Tuning a minibinder against a head decoration protein

The starting design is a 68-residue minibinder whose two helices lie across the strands and adjoining loops of a head decoration protein from Lactobacillales.

Target sequence: MAKMGTVVTKGKNTKQILANATLYQAFGAQIKADGVTADSNGRKIIPAGTPVGGTASFLEDEMAELVVTNADGDAANTQGVLLYEIDVTAGTQNGTVLVFGFVNENRLDSALTVNAAAKTALENKVTFVKRNA

Starting binder: HSPEQQFQIRLVREFLAELRAILARQEAKLAAAEGAGDEEKAARTRRLIRRLRKLIRNLEQQLQDLMQ

Predicted starting complex, target first:
Amino acid sequence: MAKMGTVVTKGKNTKQILANATLYQAFGAQIKADGVTADSNGRKIIPAGTPVGGTASFLEDEMAELVVTNADGDAANTQGVLLYEIDVTAGTQNGTVLVFGFVNENRLDSALTVNAAAKTALENKVTFVKRNA
Amino acid sequence: HSPEQQFQIRLVREFLAELRAILARQEAKLAAAEGAGDEEKAARTRRLIRRLRKLIRNLEQQLQDLMQ
Repeated sequence: MAKMGTVVTKGKNTKQILANATLYQAFGAQIKADGVTADSNGRKIIPAGTPVGGTASFLEDEMAELVVTNADGDAANTQGVLLYEIDVTAGTQNGTVLVFGFVNENRLDSALTVNAAAKTALENKVTFVKRNA
Repeated sequence: HSPEQQFQIRLVREFLAELRAILARQEAKLAAAEGAGDEEKAARTRRLIRRLRKLIRNLEQQLQDLMQ
């Protein structure tokens, strides 16, 4: 008996982390599973608000694929944050990358701490605020 | 405009200026690729220019909405 099975986690919510639902810009990009730690169920989940980027600018290089950049060694390469959670257990997946806008930190997953250097890399593009959740 | 709206307007204008500079670089890159006959690079650059132009148009509309 084969285990059927793709766990497809459909990101349902369209704009939950946004502090301003009408003033933002986001693009699709390929997000690699590199460096993503599997959870206790074997799933590699990247929560909404997670910094992503790489050494190639995805606004200047059509072929750029992005990775999570929330670790100290990578954070300066941040080019945006995921607008929605994605599941990269099977490998590289499409993600929606917020490149301009306002994020309400109080709506982020409680386990996600956005790296300070990633916030600095996003200065004047993605602004992090704390508002009532 | 409130201080918050003035801040948002400033950020949008600054990002627009950056995107226009990026677009100009991509247009120069495209001309060079076309002149060299590098069609793979030209095709990639054209797709990126289309993306940048859409982003710029969307932000210009958002700026207009903020200023009303």

Binder residues are spelled out here, while target residues take three-letter names. On the first helix, leucine 11, valine 12 and phenylalanine 15 gather around the target's Phe100. The second helix crosses Gln25 and Phe27, and salt bridges reach Glu60, Glu62, Lys125 and Arg131.

Every structure and binding outcome below is a prediction from modeling, not a measurement. Each candidate is built from the running best and compared with it.

The first candidate changes valine 12 to alanine and leucine 55 to methionine. The valine rests on Phe100, the leucine on Gln25 and Phe27. The pair is predicted to boost binding and becomes the running best. Alanine still meets Phe100, while methionine adds Val99, probably because its long, flexible chain reaches farther. Either substitution could be responsible.

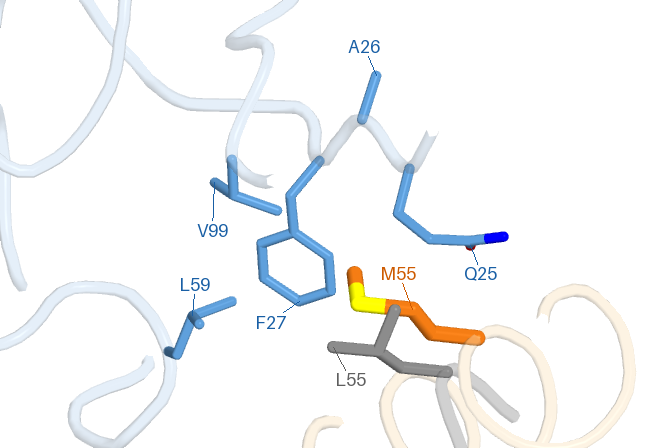
Leucine 55 to methionine near Gln25, Phe27 and Val99, with the old side chain gray, the new one orange and target residues blue. Dashes in these pictures mark polar contacts in a single prediction; the text goes by what most predictions agree on, which may be fewer bonds.

Next come leucine 11 to valine and leucine 19 to lysine. Leucine 11 touches Phe100, Phe102 and Asn124; leucine 19 only grazes the target's Leu59. This candidate is expected to reduce affinity. Valine loses Asn124 and lysine finds no steady partner, so shorter reach or a charge replacing a nonpolar group may be the cost.

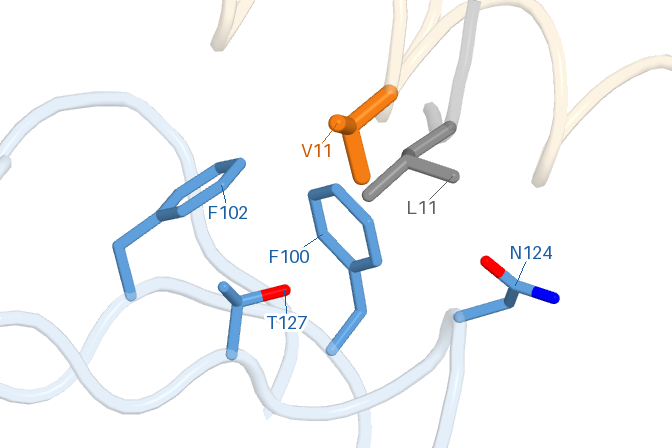
Leucine 11 to valine beside Phe100, Phe102 and Asn124.

Arginine 25 forms a salt bridge with Glu60, while glutamine 62 leans on Leu23 and hydrogen bonds to Gln25 and the Tyr24 backbone. Changing arginine 25 to phenylalanine and glutamine 62 to leucine is predicted to be highly damaging. The new residues touch Glu60 and Thr22, respectively, but neither can replace the lost polar bonds.

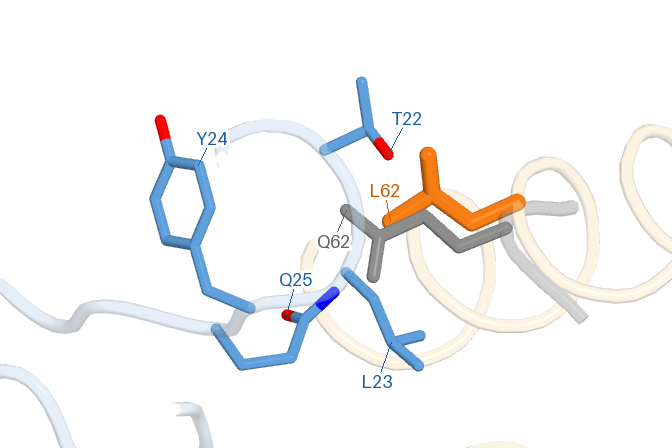
Glutamine 62 to leucine beside Thr22, Leu23, Tyr24 and Gln25.

Another candidate takes glutamine 8 to tryptophan and isoleucine 22 to asparagine. The glutamine hydrogen bonds to Asn20 and contacts Leu23 and Phe102; the isoleucine lies against Leu59 and Glu60. Binding is predicted to diminish sharply. Tryptophan gives up the hydrogen bond and Leu23, and asparagine hardly reaches the target, so both sites may fit less well.

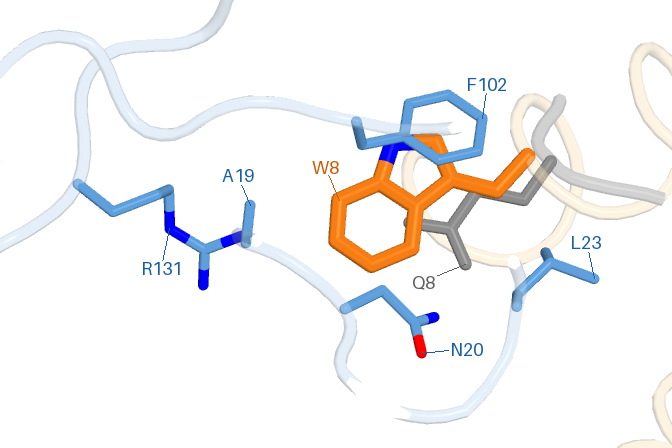
Glutamine 8 to tryptophan near Asn20, Leu23 and Phe102.

Leucine 11 to alanine, at the Phe100 and Phe102 patch, arrives with alanine 12 to valine and methionine 55 to leucine, restoring the original residues facing Phe100, Gln25 and Phe27. The combination is predicted to be strongly deleterious. Alanine 11 retains only Phe100, and position 55 loses Val99. Thinner nonpolar packing is a likely cause.

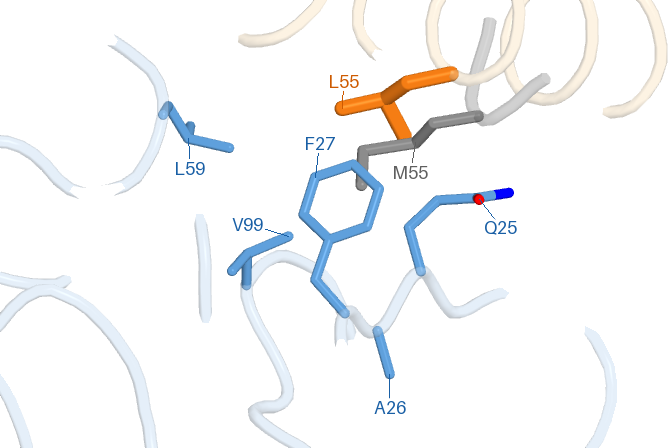
Methionine 55 to leucine near Gln25, Phe27 and Val99.

Glutamate 4 pairs with Arg131, and the binder's leucine 59 sits against Gln25 and Phe100. Substituting glutamate 4 to arginine and leucine 59 to glycine is predicted to be neutral, leaving the running best in place. Arginine now faces a like charge and glycine scarcely meets Gln25. Neither original contact seems essential, though a new backbone hydrogen bond between methionine 55 and Gln25 may compensate.

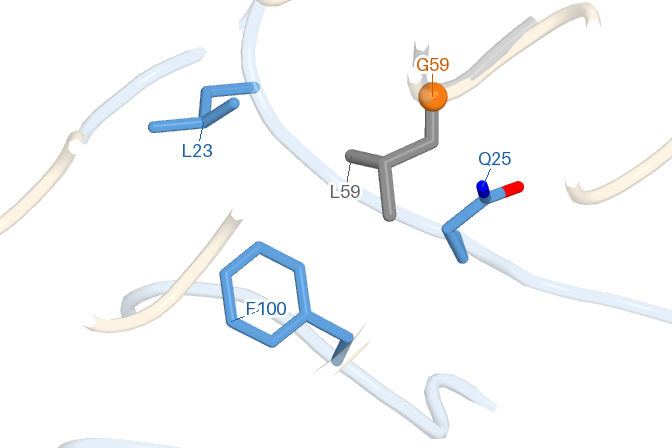
Leucine 59 to glycine near Leu23, Gln25 and Phe100.

Now phenylalanine 15 to leucine joins glutamine 62 to valine. The ring contacts Gln25, Val99, Phe100 and Lys125, and the glutamine bonds to Tyr24 and Gln25. The predicted effect is severely harmful. The model cannot place this binder with confidence, so its new contacts are unknown.

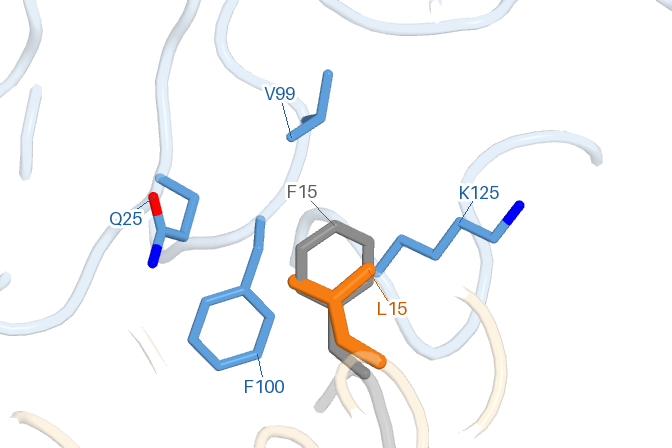
Phenylalanine 15 to leucine, with Gln25, Val99, Phe100 and Lys125 drawn.

Phenylalanine 15 to isoleucine and leucine 59 to alanine alter two residues that both touch Gln25 and Phe100. Together they are expected to reduce affinity greatly. Isoleucine holds only Phe100, and alanine just brushes Gln25. Since glycine at 59 was tolerated in another pairing, suspicion falls on the missing ring.

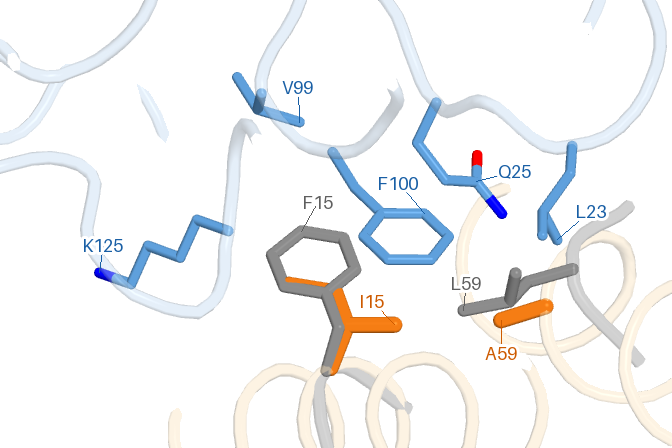
Phenylalanine 15 to isoleucine and leucine 59 to alanine around Gln25, Val99 and Phe100.

The following candidate combines methionine 55 to threonine, over Gln25, Phe27 and Val99, with glutamine 62 to histidine, beside Leu23, Tyr24 and Gln25. It is predicted to be very damaging. Threonine falls short of Val99, and histidine bonds to the Thr22 backbone in place of glutamine's partners. Being polar is apparently not enough at 62.

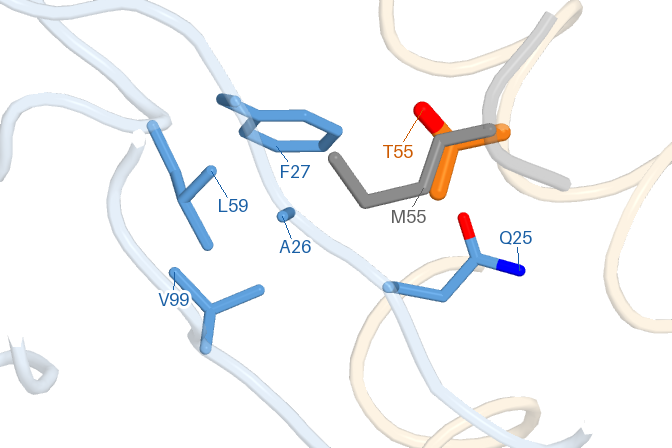
Methionine 55 to threonine near Gln25, Phe27 and Val99.

Glutamate 18 to serine, leucine 19 to isoleucine and arginine 47 to phenylalanine come together. The charged residues pair with Lys125 and Glu62, respectively, and the leucine skims Leu59. The set is predicted to be harmless but no gain, and is not kept. Serine loses contact, isoleucine still skims Leu59, and phenylalanine rests against Glu62. These salt bridges may be worth little, as is common where water competes for the charges.

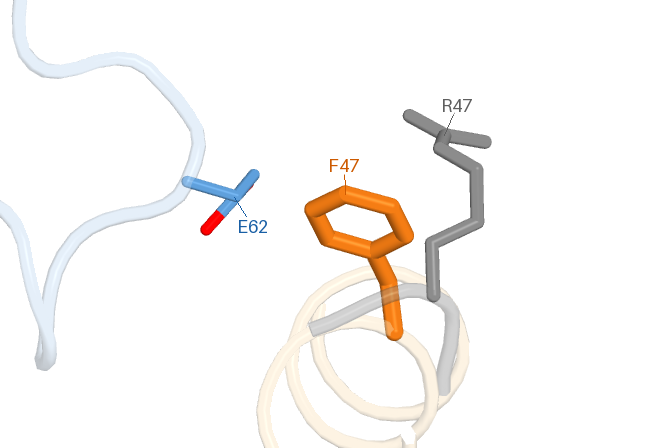
Arginine 47 to phenylalanine beside Glu62.

Phenylalanine 7 lightly touches Phe102, glutamate 18 pairs with Lys125, and arginine 44 lies along Glu62 and Met63. Changing phenylalanine 7 to glycine, glutamate 18 to alanine and arginine 44 to tyrosine is predicted to diminish binding. Tyrosine hydrogen bonds to Asp61 and the Glu62 backbone, while the other two lose contact. Glycine might loosen the helix, but its effect is not isolated.

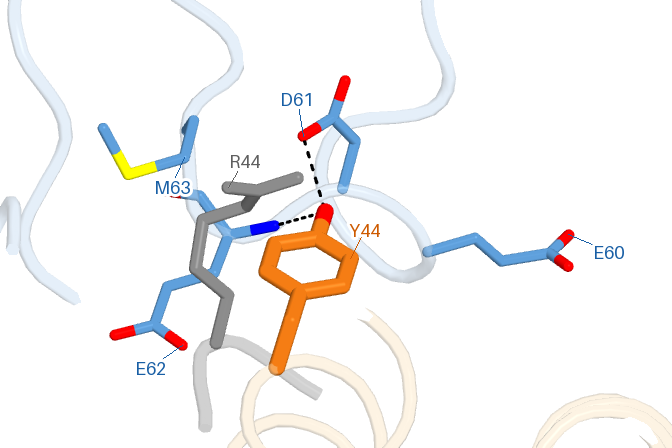
Arginine 44 to tyrosine near Asp61, Glu62 and Met63.

Glutamine 8 to tryptophan, at the Asn20 hydrogen bond, is now paired with leucine 52 to phenylalanine, at the fringe of Leu59. This is predicted to be strongly deleterious. Phenylalanine settles against Leu59, but tryptophan again loses the hydrogen bond and Leu23. The repeat casts doubt on tryptophan here without clearing its partner.

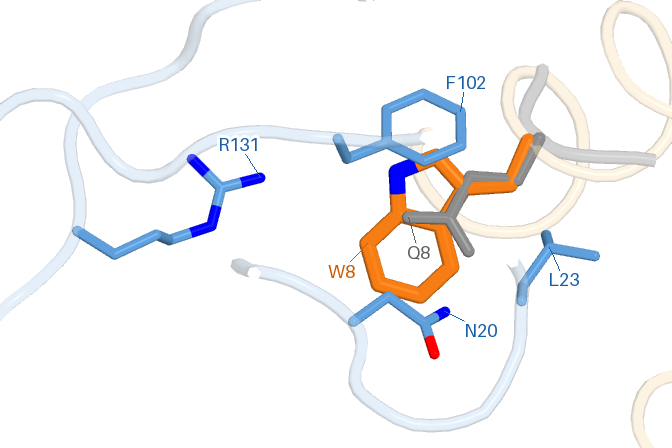
Glutamine 8 to tryptophan beside Asn20, Leu23 and Phe102.

The next substitutions are glutamate 4 to alanine, arginine 25 to leucine and glutamine 62 to methionine. The old residues bond to Arg131, to Glu60, and to Tyr24 and Gln25, respectively. Affinity is expected to drop steeply. Both salt bridges vanish, and methionine touches Leu23 and Tyr24 without hydrogen bonding, suggesting that length cannot stand in for glutamine's amide.

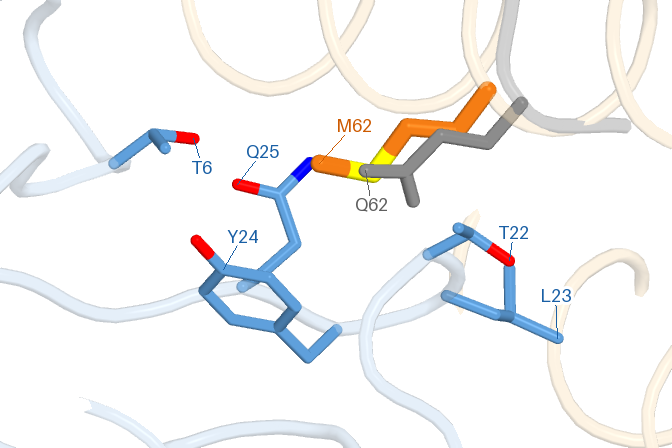
Glutamine 62 to methionine near Leu23, Tyr24 and Gln25.

Glutamine 62 to asparagine shortens the link to Tyr24 and Gln25. With it come glutamate 14 to aspartate, which replaces a residue without steady contacts, and leucine 66 to methionine, at the edge of Leu23. The trio is predicted to be very harmful. Aspartate stays unengaged and methionine meets Leu23, while asparagine bonds to the Thr22 backbone instead. The amide probably needs glutamine's reach.

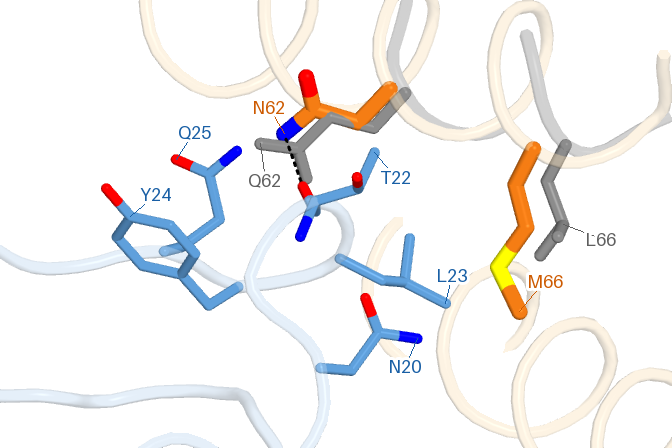
Glutamine 62 to asparagine and leucine 66 to methionine around Thr22, Leu23, Tyr24 and Gln25.

Leucine 11 to isoleucine, arginine 25 to glutamate and asparagine 58 to valine follow. The leucine spans Phe100, Phe102 and Asn124, the arginine pairs with Glu60, and the asparagine grazes Gln25. The candidate is predicted to be deleterious. Valine gains contact with Gln25, but isoleucine keeps only Phe102 and glutamate has no partner. Altered branching at 11 and an acid near Glu60 could both contribute.

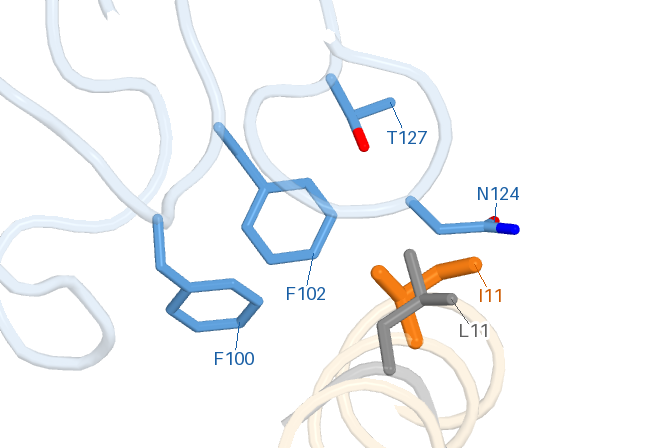
Leucine 11 to isoleucine beside Phe100, Phe102 and Asn124.

Leucine 30 and glutamate 40 have no steady target contacts, and asparagine 58 only brushes Gln25. Changing leucine 30 to valine, glutamate 40 to aspartate and asparagine 58 to serine is expected to enhance affinity, making this the running best. Serine hydrogen bonds to Gln25, while the other two remain out of contact. That bond is the most visible explanation, although serine is never tested alone.

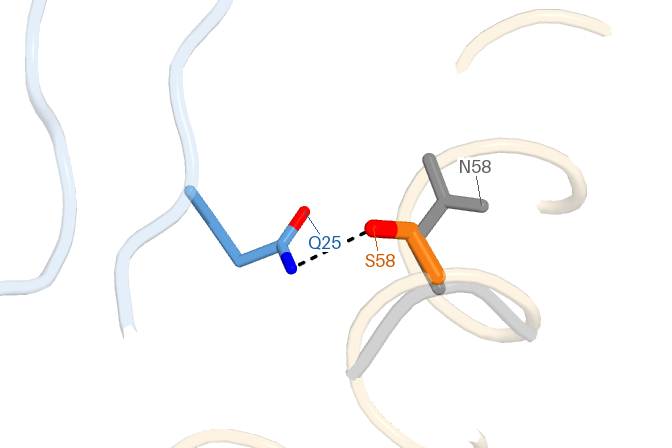
Asparagine 58 to serine beside Gln25.

Glutamine 8 to threonine and phenylalanine 15 to tyrosine alter the Asn20 bond and the ring on Phe100. They accompany leucine 48 to lysine, where leucine touches Phe27, Leu59, Glu60 and Asp61. Binding is predicted to diminish greatly. Threonine loses Asn20, tyrosine hydrogen bonds to Gln25 but loses Val99 and Lys125, and lysine only skims Glu60. The new bond seemingly cannot offset these losses.

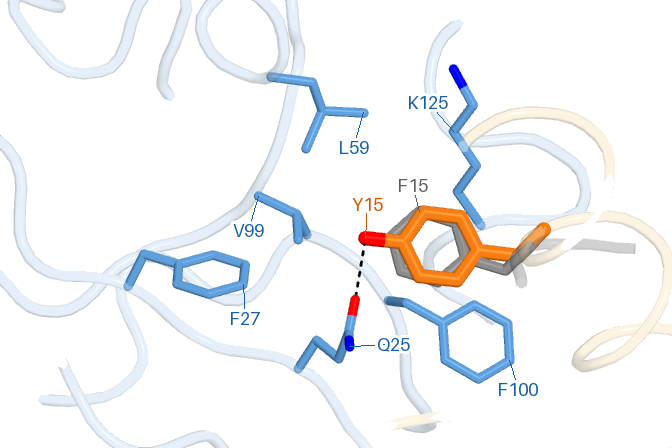
Phenylalanine 15 to tyrosine among Gln25, Val99, Phe100 and Lys125.

Leucine 19 to tryptophan and leucine 52 to tyrosine enlarge two residues that lightly touch Leu59, the latter also Phe27. The pair is predicted to be highly damaging. Both rings contact Leu59, and tyrosine bonds to its backbone, yet phenylalanine 15 loses Gln25 and Lys125, and isoleucine 22 loses Leu59. The added bulk may displace existing packing.

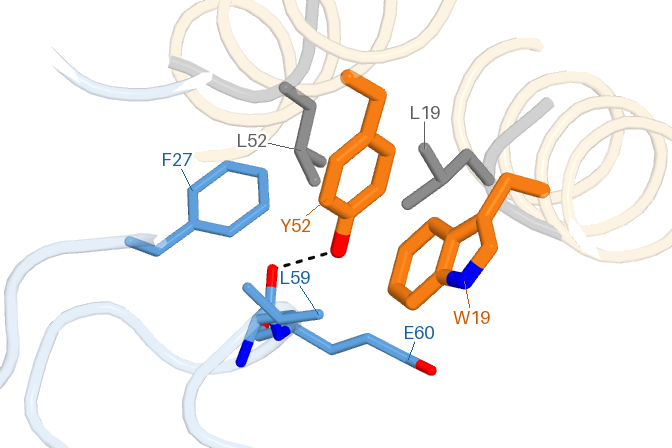
Leucine 52 to tyrosine and leucine 19 to tryptophan near Phe27, Leu59 and Glu60.

The best design overall carries alanine 12, valine 30, aspartate 40, methionine 55 and serine 58. Its modeled interface is confident, and it is predicted to bind far better than the start.

Final binder: HSPEQQFQIRLAREFLAELRAILARQEAKVAAAEGAGDEDKAARTRRLIRRLRKMIRSLEQQLQDLMQ

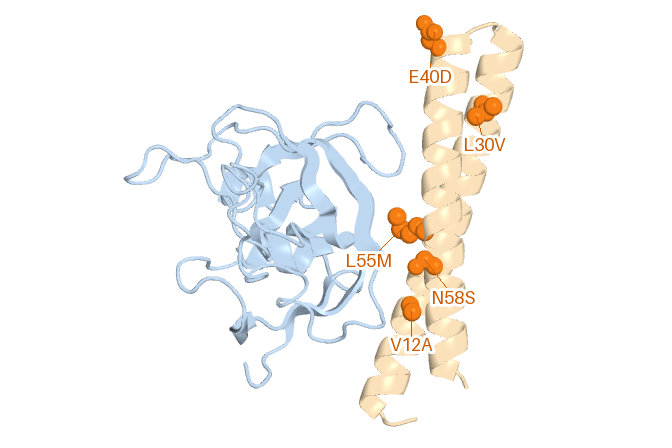
The whole final complex, with the target pale blue, the binder pale orange and side chains that differ from the start as orange spheres.

The predictions favor close nonpolar packing on the target's strands: leucine 11 against Phe100 and Phe102, phenylalanine 15 across Val99 and Phe100, and methionine 55 reaching from Phe27 to Val99, with alanine sufficient at 12. They also favor well-placed hydrogen bonds, from glutamine 8 to Asn20, serine 58 to Gln25, and glutamine 62 to Tyr24 and Gln25. Every candidate replacing glutamine 62 fares far worse, though each carries other substitutions too.

Along the loop bearing Leu59 and Glu60, the predictions support keeping isoleucine 22, leucine 48 and the positive charge of arginine 25. The salt bridges from binder positions 4, 18 and 47 appear more negotiable, as does the side chain at 59. They argue against shortened or beta-branched side chains at 11 and 15, and against large rings at 8, 19 and 52, where extra bulk comes with lost contacts.